# Reading a Nanobody Interface on a Response Regulator

## The two chains and the site

Target, a response regulator from Frisingicoccus sp. (possibly one domain of it): MKILHLEDDVFKRKKIERILCSAGADHSVWVKNLEDGIICIEEAQNKSEPYDLIISDMYYPLKDGGRETEAGTMLLSILKDKGIDTPVIICSSARLRIPEAYECLWYSENSNWDRQLESLLRKIQEK

Starting binder, a nanobody: QVQLQESGGGLVQSGGSLRLSCAASRNISIFYRMGWYRQAPGNQRELVASIHVLERPKYVDSVKGRFTISRDIAENTVYLQMNSLNPEDTAVYYCKGTTIENFREYDYWGKGTQVTVSS

Modelled complex:
Amino acid sequence: MKILHLEDDVFKRKKIERILCSAGADHSVWVKNLEDGIICIEEAQNKSEPYDLIISDMYYPLKDGGRETEAGTMLLSILKDKGIDTPVIICSSARLRIPEAYECLWYSENSNWDRQLESLLRKIQEK
Amino acid sequence: QVQLQESGGGLVQSGGSLRLSCAASRNISIFYRMGWYRQAPGNQRELVASIHVLERPKYVDSVKGRFTISRDIAENTVYLQMNSLNPEDTAVYYCKGTTIENFREYDYWGKGTQVTVSS
């Protein structure tokens, strides 16, 4: 399973990476800003090797060195405009409901976001 | 709270050129996407050209190679350079800007400027 992960927080990235590896999805690409993410997505589409899943924070920079902004919302908008149906999981410390996302996970010690992510990975792998 | 104002429209002969301007009341960097739309009498409003902060400009096929969208952050303005105009380009041209706030997109429209191309 080919996964793209958009996340600028190193600790959160490592926690998610561990879950991906333990679920057998150890073929992932990590980027820290939206621009690099869009480049990766377009390259994968052009090679006919699209990502199977995108995992994204809500707040991270649009470009390298930029300020954090609602890049997750912009990602969903760009994918819709391009007609790209790749499922997007929004994993955010804010508790969100985003209809355009495949699922929203609340990244908090008060939630089972990690078990929820494992379950979602199995569902997506079965397709 | 955000206002867009088009200018540069008018009457031009077939084969001529016009440059449309869209001035914003606030810094245009707040718009992650800006574009030009047009509406001829009896038709639906259609996208003509768009510019995005992360992507290359997009154009409808009928204007590719003839129209160029650009922006000048210092002048707080988006332009549409229209070359090789023909009567089918006759329409009211509208500027649109899109922002993101509170996990939602917000669209802002100008009032439009008339472009008339005579044969």

Residues are numbered sequentially along each chain as shown, not by an antibody scheme. Structures and effects alike are computed from modelled interfaces; nothing here is measured at the bench.

The target's site combines two helices with nearby loops. One helix offers L34, E35, I38, I39 and E42; the other offers T73, M74, S77, I78 and D81. The loops add M58, Y59, L62, K63, E70, A94, L96 and I98. The surface is therefore greasy, with acidic residues set among the hydrophobic ones.

In the starting model, binder Y32 and R33 (CDR1) meet the M74 to D81 stretch, and H52 and L54 (CDR2) sit against the helices. In CDR3, I100 and F103 cover much of the rest, while N102 bonds to target E70 through its backbone and E105 bonds to S77.

## Aromatic positions: 52, 32 and 103

The first mutant carries H52->Y in CDR2. The histidine rests against target I78. This mutant is predicted to bind worse, so the template stays as it is. The model finds no reliable placement for Y52, so its contacts cannot explain the result.

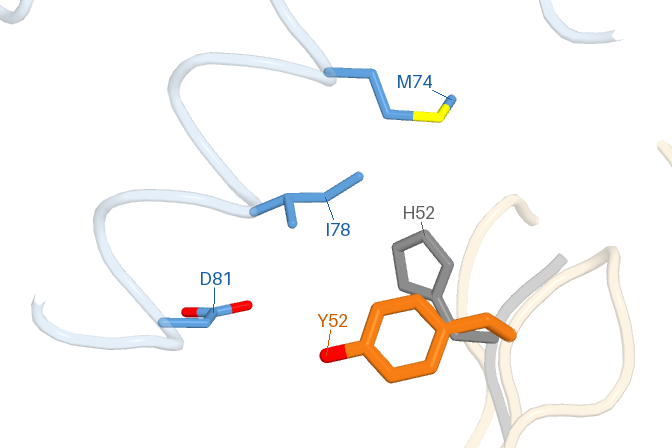
H52->Y laid onto the template's pose, with the old side chain gray, the new one orange and target M74, I78 and D81 blue. Only one of the repeated predictions is pictured each time, with dashes for its possible hydrogen bonds; the text goes by what most predictions agree on, which may be fewer bonds.

Next come two swaps together, Y32->L and F103->L. Y32 lies on M74 and hydrogen-bonds to S77; F103 covers M58, Y59, E70, L96 and I98, and its backbone bonds to E70. Predicted affinity is lower, and the template is kept. Neither leucine is placed with confidence. Losing two broad rings may be the cause, but the pair cannot be separated.

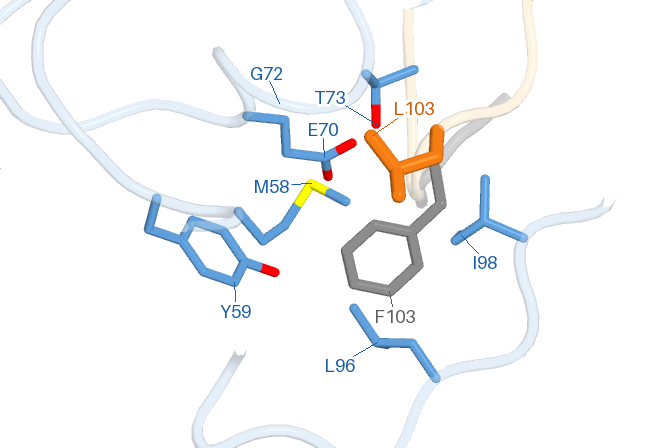
F103->L laid onto the template's pose, near target M58, Y59, E70, G72, T73, L96 and I98.

Y32->F, made alone, removes only the hydroxyl that bonds to S77. The mutant comes out ahead in the prediction and becomes the template. F32 still lies on M74 and now touches S77 as well, while R33 picks up a hydrogen bond to S77. A less polar ring probably suits the methionine better.

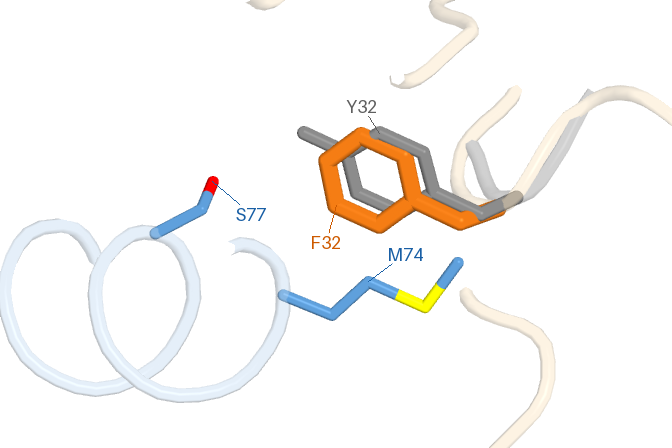
Y32->F beside target M74 and S77.

F103->H replaces the large ring over M58, Y59, E70, L96 and I98 with a smaller, more polar one. Predicted binding is essentially unchanged, and the template keeps F103. H103 gives up M58 but gains side-chain hydrogen bonds to Y59 and E70; the backbone bond to E70 remains. The polar gains perhaps offset the lost greasy contact.

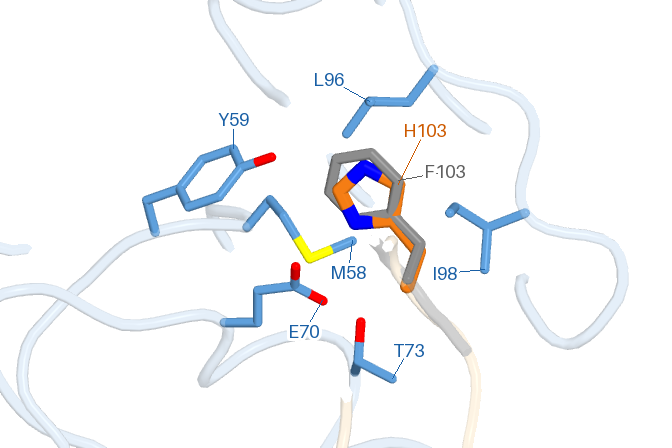
F103->H near target M58, Y59, E70, T73, L96 and I98.

## R33 and CDR3

This mutant joins R33->F to R104->T. R33 forms a salt bridge with D81 and a hydrogen bond to S77, whereas R104 only grazes T73. The pair is predicted to be severely damaging, and the template stands. The new side chains have no trustworthy positions. Losing the positive charge that faces D81 is a likely reason, though R104->T may contribute.

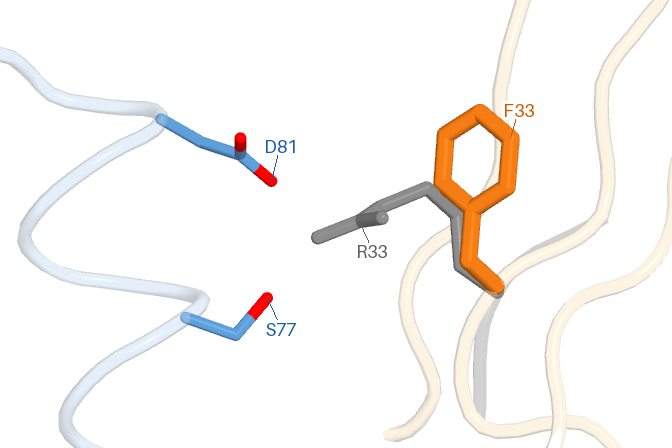
R33->F laid onto the template's pose, near target S77 and D81.

T99->I and F103->Y go in together. T99 has no steady contact with the target; F103 has the broad contacts already described. Predicted binding is stronger, and both swaps enter the template. I99 still touches nothing steadily. Y103 keeps every contact of the phenylalanine and adds a hydrogen bond to Y59, which may account for the gain, but the swaps are not tested apart.

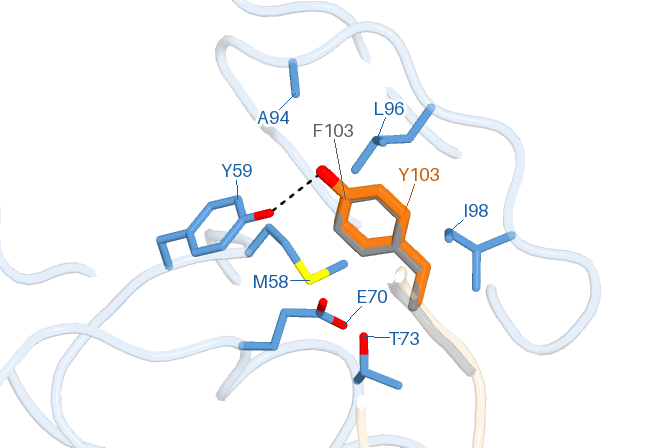
F103->Y near target M58, Y59, E70, T73, A94, L96 and I98.

## Neighbouring positions: 30, 106 and 57

I30->D in CDR1 is paired with Y106->H in CDR3; neither old residue makes a steady contact. The mutant is predicted to bind better, and it becomes the template. D30 now forms a salt bridge with target R67, while H106 remains without a partner. Opposite charges offer a plausible reason, with the share of each swap unknown.

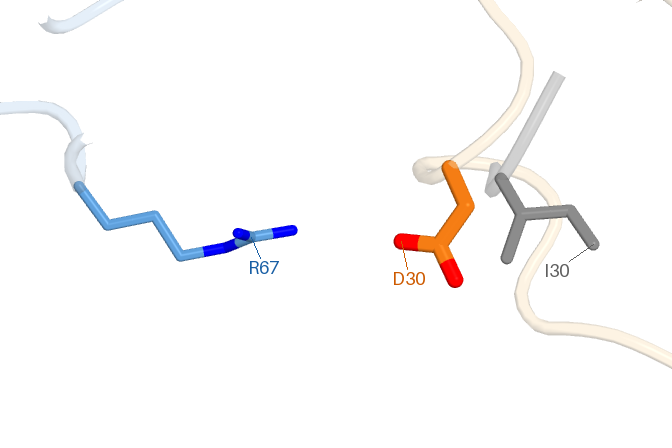
I30->D near target R67.

P57->I changes a CDR2 residue that has no steady target contact. Predicted affinity is lower, so P57 remains in the template. I57 makes no steady contact either, yet the whole pose differs. The contacts at this position do not explain the loss.

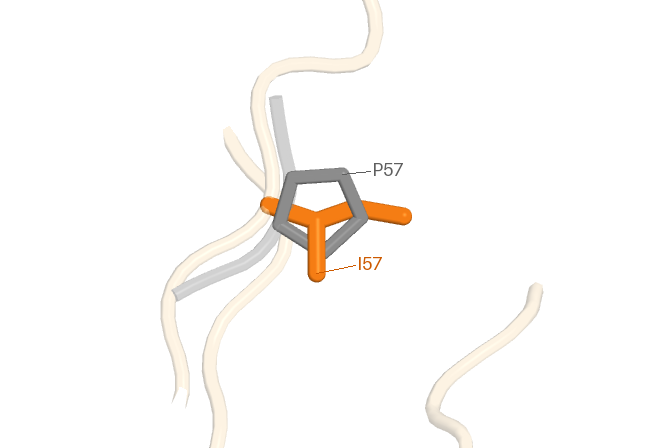
P57->I, with the old binder laid onto the new pose and no target residue close enough to be drawn.

## CDR2, CDR1 and the helix from T73 to D81

H52->Y returns, now in a changed template and alongside K58->R. H52 touches I78; K58 has no steady contact. The double mutant is predicted to be advantageous and becomes the template. Y52 covers I78 and D81 and hydrogen-bonds to D81, while the side chain of R58 bonds to D81's backbone. Elsewhere L54 reaches L62 and R56 forms a salt bridge with E42, though E55 loses its own with K82. The added polar links probably help, but neither swap can claim the gain.

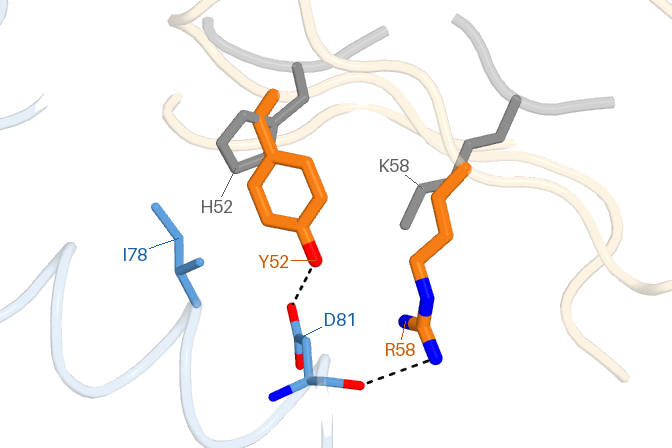
H52->Y and K58->R near target I78 and D81.

F32->R and I100->P are tried together. F32 lies against M74, S77 and I78; I100 lies against E70, T73 and M74. This mutant falls far behind in the prediction, leaving the template unchanged. R32 gains a salt bridge with D81 and a bond to S77 but leaves M74, and P100 leaves E70. D30 pairs with R67 again, but Y52 loses its contacts with I78 and D81. New charge pairs apparently do not repay the lost packing.

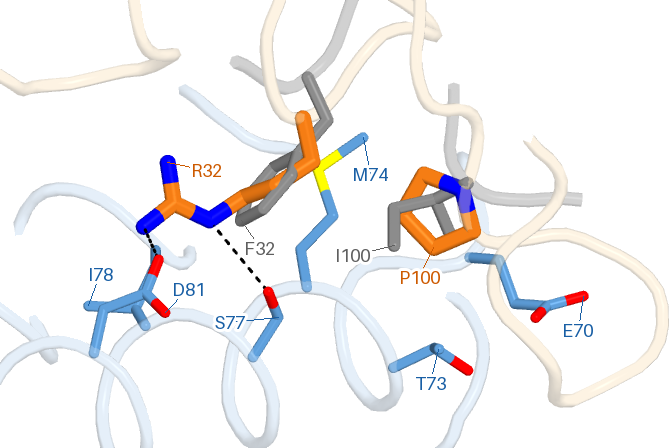
F32->R and I100->P near target E70, T73, M74, S77, I78 and D81.

Y52->A comes with N102->D. Y52 holds I78 and D81; N102 bonds to E70 through its backbone. Predicted binding is much weaker, and neither swap is kept. A52 reaches nothing steadily, and D102 keeps the backbone bond but puts a negative charge near acidic E70. The pose shifts, costing L54 its contacts with L62 and K63, and Y103 its contact with I98. Lost bulk and like charges may both contribute.

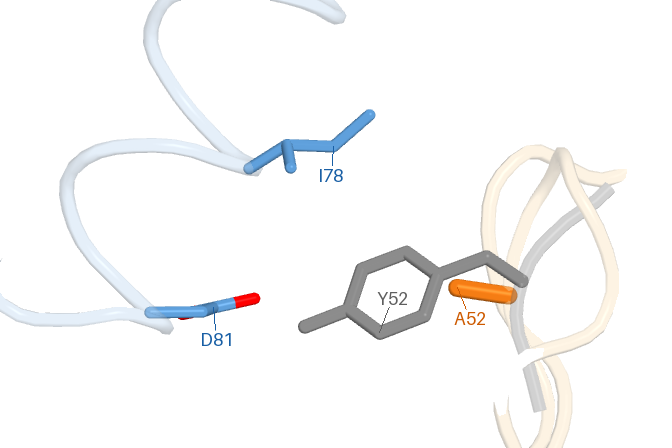
Y52->A near target I78 and D81.

F31->I alters a CDR1 residue with no steady target contact. The mutant is predicted to bind better and becomes the template. I31 makes no steady contact either, so the contacts leave this gain unexplained.

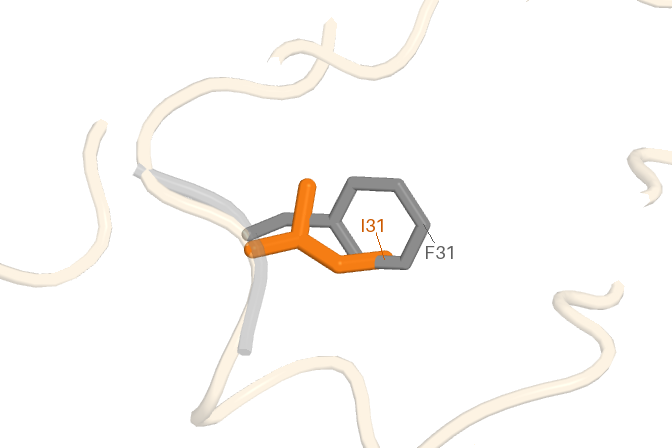
F31->I, with no target residue close enough to be drawn.

Y52->K and R56->F arrive as a pair. Y52 holds I78 and D81, while R56 packs against I38 and E42 and forms a salt bridge with E42. The prediction is far worse, and the template is retained. Neither new residue is placed dependably. Removing R56's charge opposite E42 is one likely cost and losing the tyrosine ring another.

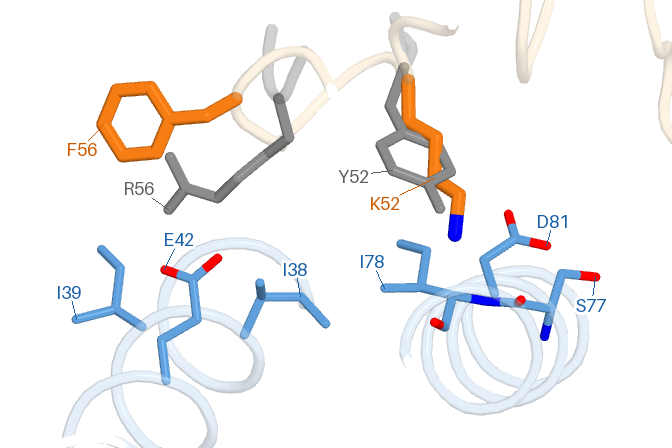
Y52->K and R56->F laid onto the template's pose, near target I38, I39, E42, S77, I78 and D81.

## I100, Y103 and the CDR2 contacts

I100->L is combined with Y103->W. I100 touches E70, T73 and M74; Y103 has its broad packing, a side-chain bond to Y59 and a backbone bond to E70. Predicted affinity is much lower, so both originals stay. L100 no longer packs against E70, and W103 keeps the packing and backbone bond but loses the bond to Y59. Y52 also stops packing on D81. These modest changes do not fully explain so large a drop.

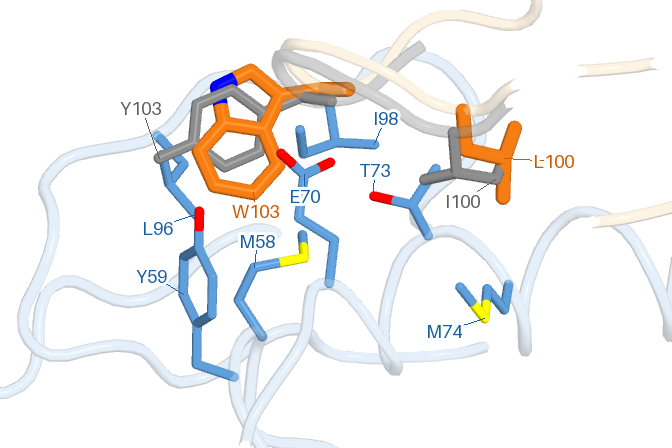
I100->L and Y103->W near target M58, Y59, E70, T73, M74, L96 and I98.

I100->S tests that isoleucine, with its E70, T73 and M74 contacts, by itself. The swap is predicted to be strongly damaging and is not carried forward. S100 hydrogen-bonds to E70 and still touches T73, but M74 is abandoned. R33 gains a bond to S77, while R56 loses I38, R58 loses its packing on D81 and Y103 loses its bond to Y59. A small polar side chain probably cannot replace the greasy bulk next to M74.

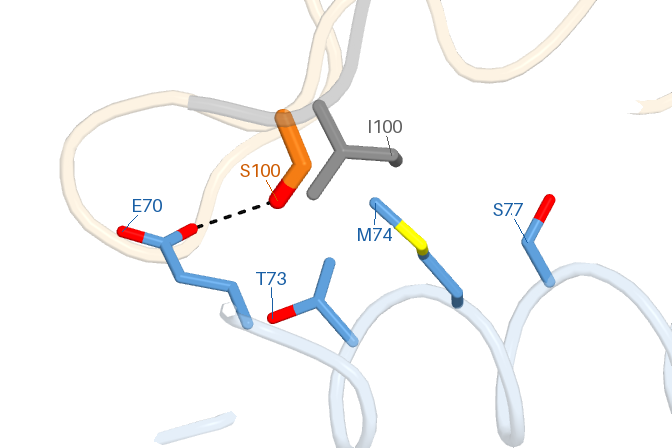
I100->S near target E70, T73, M74 and S77.

Y52->F and R58->Q both alter contacts with D81: Y52 packs and hydrogen-bonds there as well as touching I78, and R58 packs on D81 and bonds to its backbone. The mutant is predicted to bind far worse, and the template stays. F52 still packs on D81 but loses the bond and I78; Q58 has no steady contact. Fewer polar links to D81 offer a likely reason, shared between the two swaps.

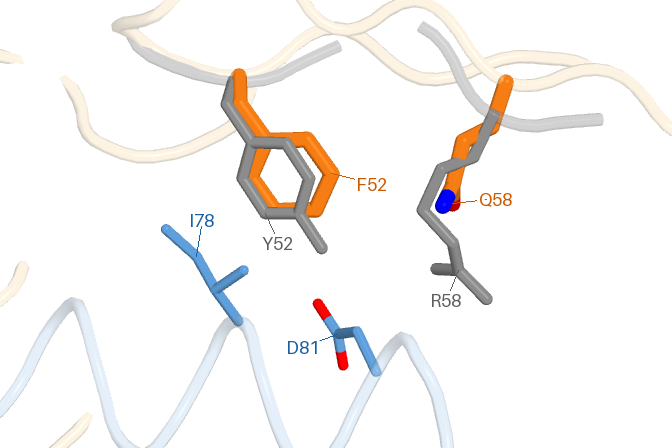
Y52->F and R58->Q near target I78 and D81.

The overall best is the template that emerged from F31->I, predicted to bind far better than the starting binder: QVQLQESGGGLVQSGGSLRLSCAASRNISDIFRMGWYRQAPGNQRELVASIYVLERPRYVDSVKGRFTISRDIAENTVYLQMNSLNPEDTAVYYCKGTIIENYREHDYWGKGTQVTVSS

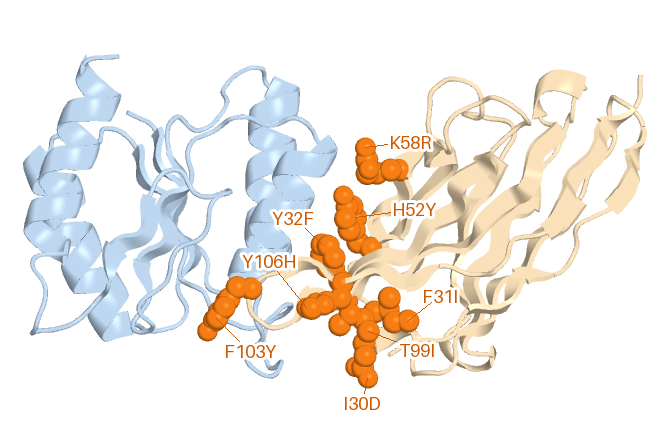
The whole final complex, with the target pale blue, the binder pale orange and the side chains that differ from the start shown as orange spheres.

## What this target wants from a binder

The predictions favor a greasy core with polar links around it. Position 100 wants isoleucine: serine alone is strongly unfavorable, and leucine and proline appear only in losing pairs. Position 32 favors phenylalanine over tyrosine, while leucine and arginine fail in company. At 103, a ring that spans M58 to I98 serves well. Tyrosine is in the best design, histidine roughly matches phenylalanine, and leucine and tryptophan occur only in losing pairs.

Acidic target residues favor positive partners: R33 for D81 and R56 for E42, though each was tested only alongside another swap. Position 52 favors tyrosine in the later template, with R58 beside it; the same tyrosine was unfavorable alone in the starting design, so context matters. L54, packed on L34, E35, L62 and K63, looks useful but was never varied.

The predictions advise against small or polar replacements at 100 and, more tentatively, against an acid at 102 near E70. They also favor keeping P57. Positions 30, 31, 99 and 106 accept change, but D30's pairing with R67 comes and goes between models, and the other three show no steady target contact.